User: How can a small helical binder grip a surface where greasy and aromatic side chains lie among lysines and arginines? The target is the bacterial 23S rRNA intervening sequence protein.

Target sequence: MTETGNTIKSFKDLIVYKSLYSTMLVCLKEVVPNLPKEEKFDLADQIRRCCKAGPALIAEGFAKRYQKLYWRKYIDDTIGECNEMIHHLMICVDVYSGYVDSKKCLELIGQYDVICRQLTKLKQVWTNYHDLRS

Starting binder: MSEAELESALQKFKSAMERYKAADGNEKGQADAFFDLVQVYVGLIADPDVSDDSIDRVADIILEFAKNNADVEDTKAAKRKALQ

Model: It has to cover nonpolar surface while leaving nearby charges with water or a partner. Every complex here is a computed model, and every binding outcome a prediction. Each step is compared with the parent sequence, the best design so far.

User: What do the swaps F34V and D56E do?

Model: In binder helix 2, Phe34 rests against target Val125, Trp126 and Tyr129; in helix 3, Asp56 forms a salt bridge with target Lys121. Predicted affinity falls sharply, and no reliable pose emerges. Losing the ring may be responsible, though the longer acid could contribute.

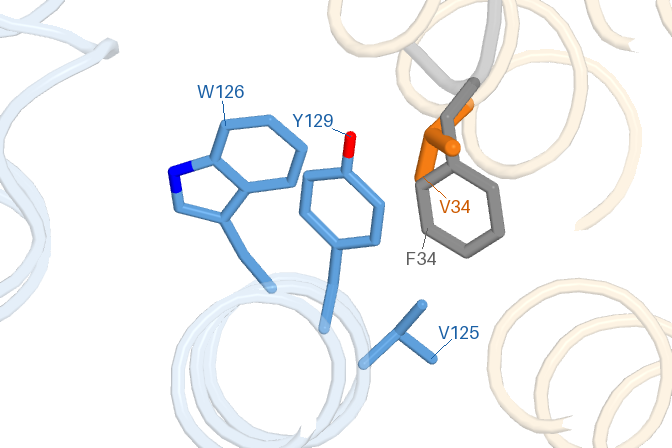
F34V beside target Val125, Trp126 and Tyr129, with the old side chain gray, the new one orange and the target blue. Dashes in these pictures mark polar contacts in a single prediction; the discussion ignores those that don't recur across predictions.

User: What about L44A?

Model: Leu44, in helix 2, has no consistent target contact. Predicted affinity decreases. Alanine has none either, so leucine may help support the binder's own fold.

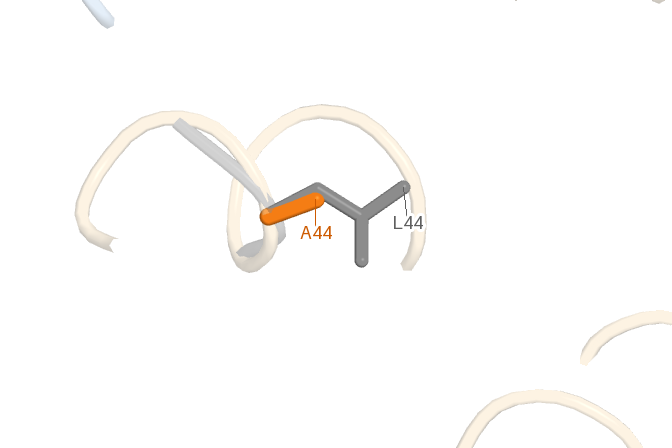
L44A, with no target residue near enough to draw.

User: And V38M with I55Q?

Model: Val38 in helix 2 grazes target Leu122 and Val125, while Ile55 in helix 3 leans on target Lys121. The pair is predicted to bind worse. Methionine reaches target Leu14, Val16 and Leu122, and glutamine meets target Val114, but the binder shifts and loses its hydrogen bonds to target Arg133. The new packing apparently fails to compensate.

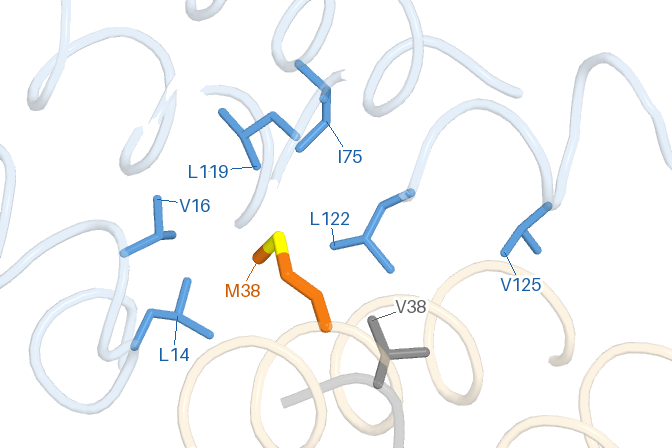
V38M among target Leu14, Val16, Ile75, Leu119, Leu122 and Val125.

User: How do D56Y and V72S fare?

Model: Asp56 pairs with target Lys121, while Val72 in helix 4 makes no lasting target contact. Predicted affinity falls. Neither replacement holds on to the target. The lost salt bridge is a plausible cause, though serine might also weaken the fold.

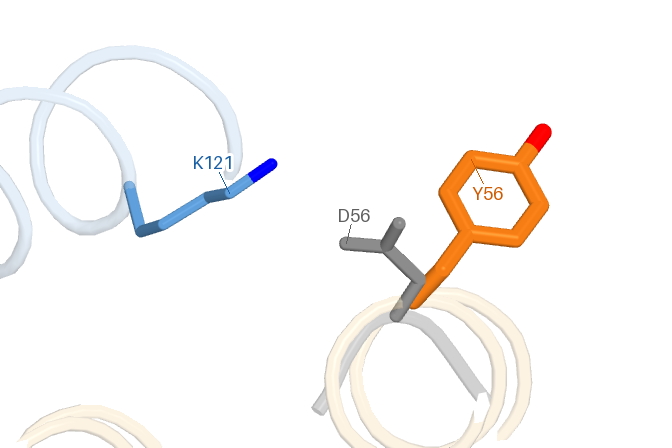
D56Y near target Lys121.

User: What happens with D36A?

Model: Asp36, in helix 2, has no stable partner on the target. Predicted affinity decreases steeply. Alanine only brushes target Asn6 and Ile8, and these contacts do not explain the drop.

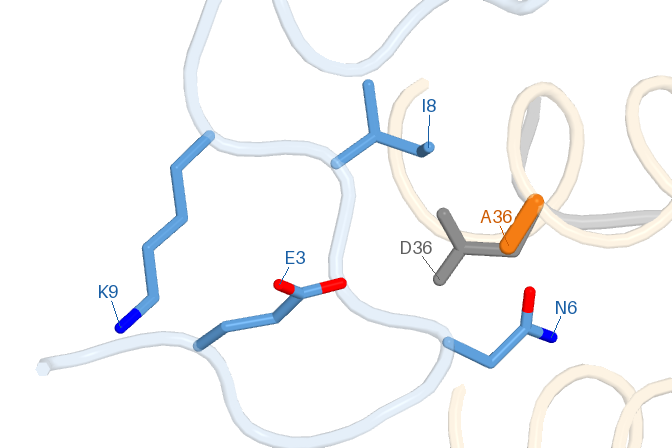
D36A near target Glu3, Asn6, Ile8 and Lys9.

User: And I45D?

Model: Ile45, in helix 2, lies against target Arg117, Gln118 and Lys121. The variant is predicted to bind far worse, with no dependable pose. Despite their positive tips, arginine and lysine have greasy stems, which probably suit isoleucine better than a short acid that is costly to bury.

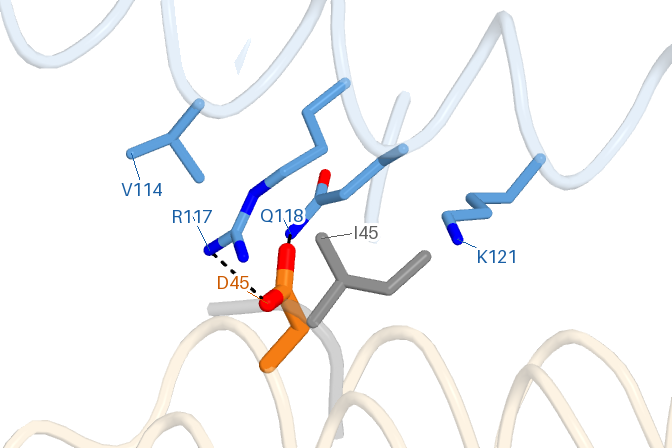
I45D beside target Val114, Arg117, Gln118 and Lys121.

User: What about K28R with A66G?

Model: Lys28 in helix 2 touches target Tyr66, and binder Ala66 in helix 3 touches target Tyr129. Predicted affinity falls a long way. Arginine keeps the tyrosine contact but sits near the like charge of target Arg65. Glycine gives up Tyr129, and binder Leu63 loses target Val125 and Tyr129. Both repulsion and a looser helix could matter.

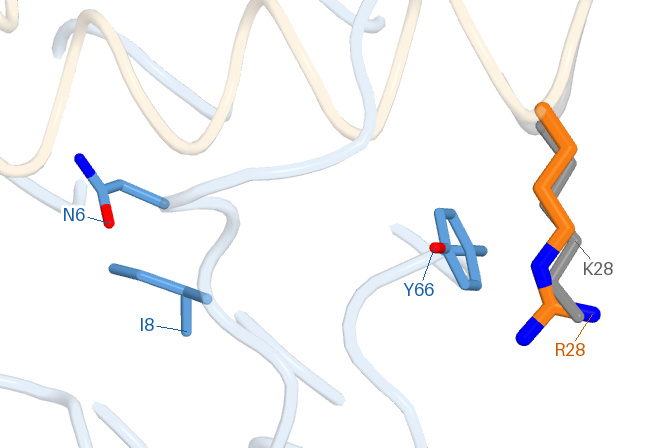
K28R near target Asn6, Ile8 and Tyr66.

User: What do A31G and Q39E do?

Model: Both are in helix 2, where Ala31 contacts target Tyr66 and Gln39 contacts target Ile15. Predicted affinity rises, and this becomes the parent sequence. Glutamate lies against target Ile8, Leu14 and Ile15 and hydrogen-bonds to the Ile15 backbone. Glycine skims the target's aromatic rings, while binder Asp32 gains a backbone hydrogen bond with target Tyr66. Closer polar pairing may explain the gain, but neither swap is tested alone.

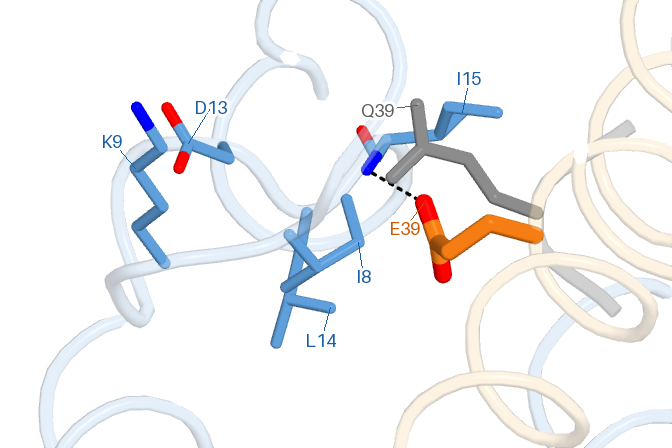
Q39E beside target Ile8, Lys9, Asp13, Leu14 and Ile15.

User: And F35Y with E39V?

Model: Phe35, in helix 2, nestles among target Ile8, Leu14, Phe62, Arg65, Trp71 and Trp126, and Glu39 has the contacts just described. Predicted affinity decreases greatly, leaving no trustworthy pose. Tyrosine may push a hydroxyl into a greasy pocket, and valine's side chain cannot hydrogen-bond.

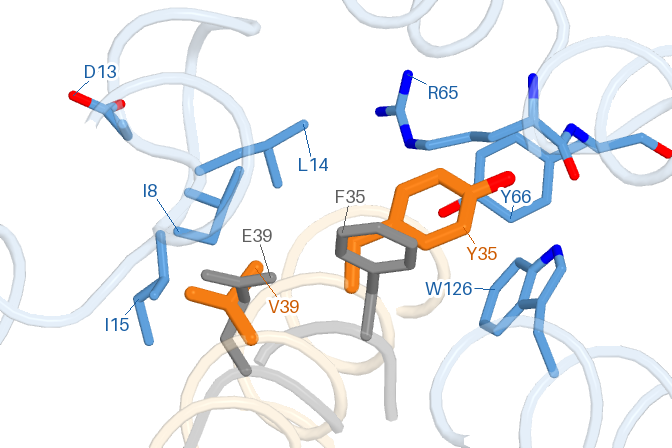
F35Y and E39V laid onto the earlier design's pose, near target Ile8, Asp13, Leu14, Ile15, Arg65, Tyr66 and Trp126.

User: How about F35L with I45F?

Model: Phe35 occupies that pocket, while Ile45 meets target Arg117, Gln118 and Lys121, with a backbone hydrogen bond to Arg117. This design is predicted to bind much worse. Leucine misses target Leu14 and Arg65, phenylalanine loses Arg117, and binder Val42 loses its hydrogen bond to Gln118. Both swaps stay hydrophobic, which suggests that shape matters.

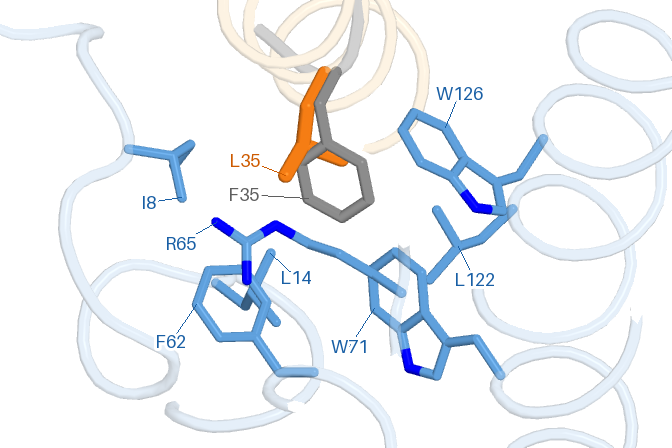
F35L among target Ile8, Leu14, Phe62, Arg65, Trp71, Leu122 and Trp126.

User: What about Q30K and D36H?

Model: Gln30, in helix 2, hydrogen-bonds to target Arg133, and in this parent sequence Asp36 bonds to the backbone of target Ile8. Predicted affinity falls heavily. Lysine finds no steady partner, perhaps repelled by Arg133, and histidine bonds to the backbone of target Asn6 instead. Either loss could be costly.

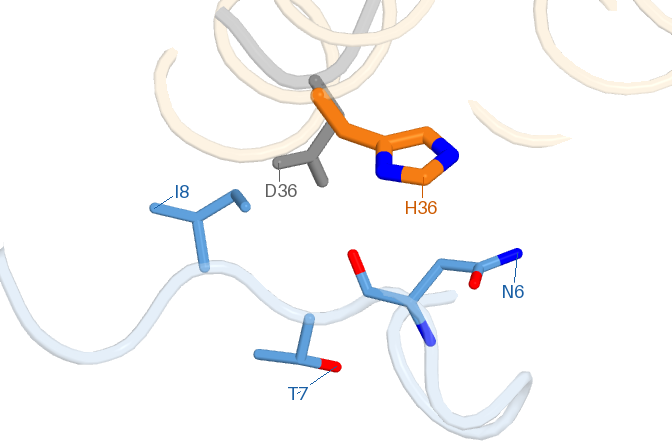
D36H beside target Asn6, Thr7 and Ile8.

User: And K12T with A59W?

Model: Lys12 in helix 1 rests on target Asn6, and Ala59 in helix 3 just reaches target Val125. There is a large decrease in predicted affinity, and the pose becomes uncertain. Tryptophan may be too bulky for the gap, though threonine's effect cannot be separated.

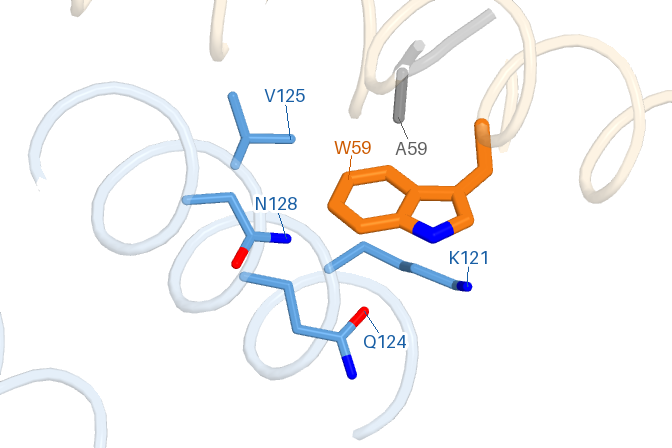
A59W near target Lys121, Gln124, Val125 and Asn128.

User: What does D36A do in the current parent sequence?

Model: Here Asp36 starts with its hydrogen bond to the backbone of target Ile8. Predicted affinity decreases. Alanine merely grazes target Asn6 and Ile8, and binder Leu63 slips off target Val125. The missing bond may contribute, but alanine also hurt when that bond was not evident, so aspartate may have a broader role beside this loop.

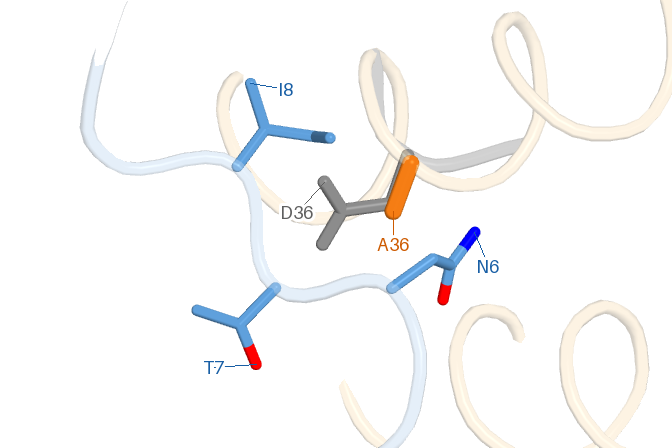
D36A beside target Asn6, Thr7 and Ile8.

User: How does K76Q fare?

Model: Lys76, in helix 4, has no regular contact with the target. Predicted affinity increases, and the swap joins the parent sequence. Glutamine makes no steady contact either, although binder Ile55 regains target Lys121. Removing a positive charge might help against this basic surface, but the contacts offer no direct explanation.

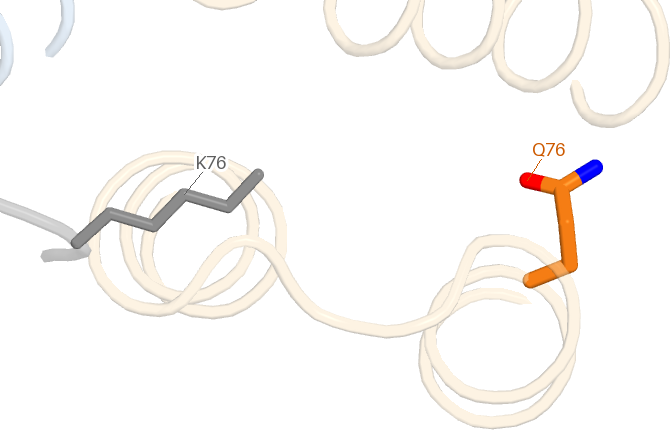
K76Q, with the old binder laid onto the new pose and no target residue near enough to draw.

User: And K12Q with Q30E?

Model: Lys12 touches target Asn6, and Gln30 hydrogen-bonds to target Arg133. The pair is predicted to bind far worse. Glutamine keeps Asn6 and glutamate forms a salt bridge with Arg133, yet binder Ile55 and Leu63 lose target Lys121 and Val125, respectively. The bridge may not repay the weaker helix 3 packing.

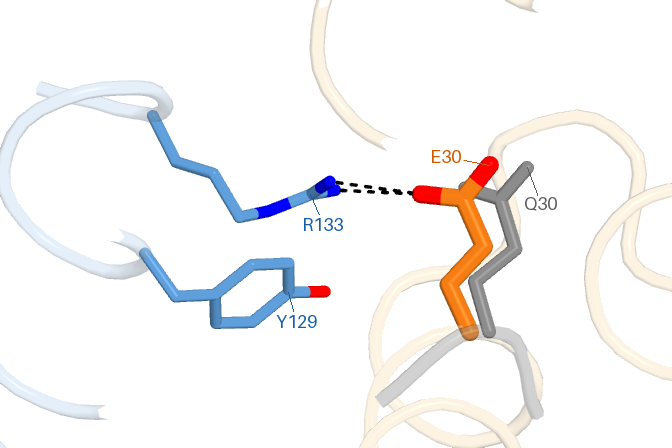
Q30E beside target Tyr129 and Arg133.

User: What about K28H with F34I?

Model: Lys28 sits near the like charge of target Arg65, and Phe34 covers target Val125, Trp126 and Tyr129. Predicted affinity falls. Histidine packs against target Tyr66 and gains a backbone hydrogen bond, but isoleucine misses Val125, and binder Tyr20 loses target Tyr129 and Arg133. As with valine, a smaller side chain at 34 may cover this patch poorly.

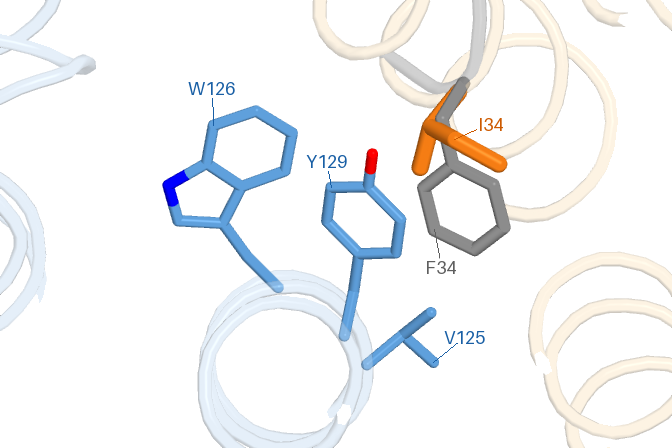
F34I beside target Val125, Trp126 and Tyr129.

User: And G31A with Y41L?

Model: Gly31 skims target Tyr66, Trp126 and Tyr129, while Tyr41 in helix 2 lies on target Lys121 and Val125. Predicted affinity is about unchanged, so the parent sequence stays. Alanine restores packing against Tyr66, and leucine only grazes tyrosine's former partners. Both swaps may be tolerated, or their effects may cancel.

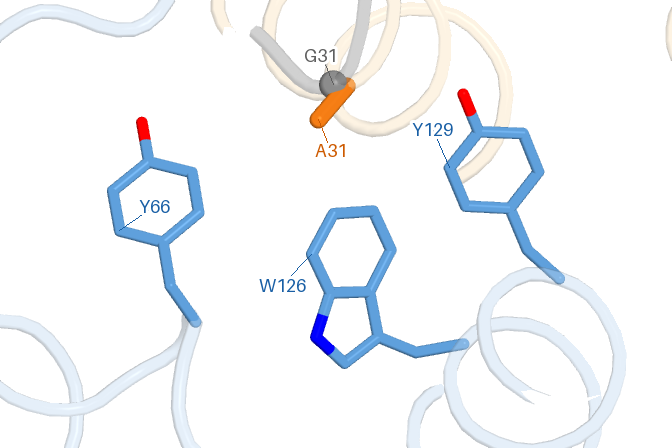
G31A near target Tyr66, Trp126 and Tyr129.

User: Which design comes out best?

Model: The one carrying A31G, Q39E and K76Q. It is predicted to bind far better than the start, with a confidently modelled interface.

Final binder: MSEAELESALQKFKSAMERYKAADGNEKGQGDAFFDLVEVYVGLIADPDVSDDSIDRVADIILEFAKNNADVEDTQAAKRKALQ

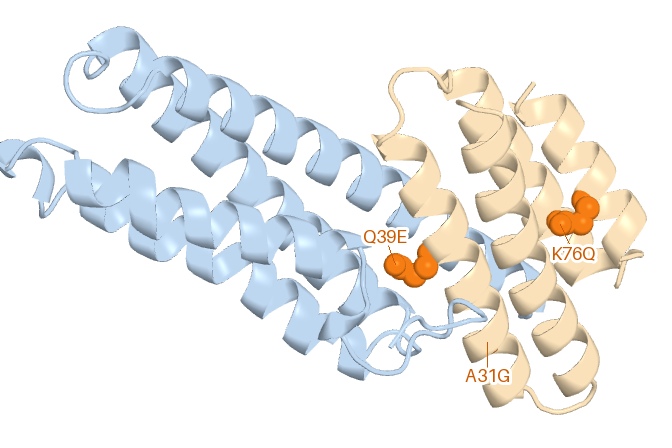
The whole final complex, with the target pale blue, the binder pale orange and side chains that differ from the start as orange spheres.

User: So what does this target want from a binder?

Model: The predictions favor a closely fitted hydrophobic center on binder helix 2: Phe34 over target Val125, Trp126 and Tyr129, Phe35 in the pocket by target Phe62 and Trp71, and Ile45 against target Arg117 and Lys121. On helix 3, Ile55, Leu63 and a small Ala66 extend the packing.

Around that center, they favor binder Asp36 and Glu39 facing the target backbone at Ile8 and Ile15, Asp32 and Asp56 pairing with target Arg65 and Lys121, and neutral Gln30 at target Arg133. Small residues appear to suit binder positions 31 and 59, and away from the interface, Leu44 and Gln76 are preferred.

They argue against an acid at binder position 45 or alanine at 36. Less certainly, since those swaps come in pairs, they disfavor changing either phenylalanine, adding bulk at 38 or 59, or putting a charge at 30.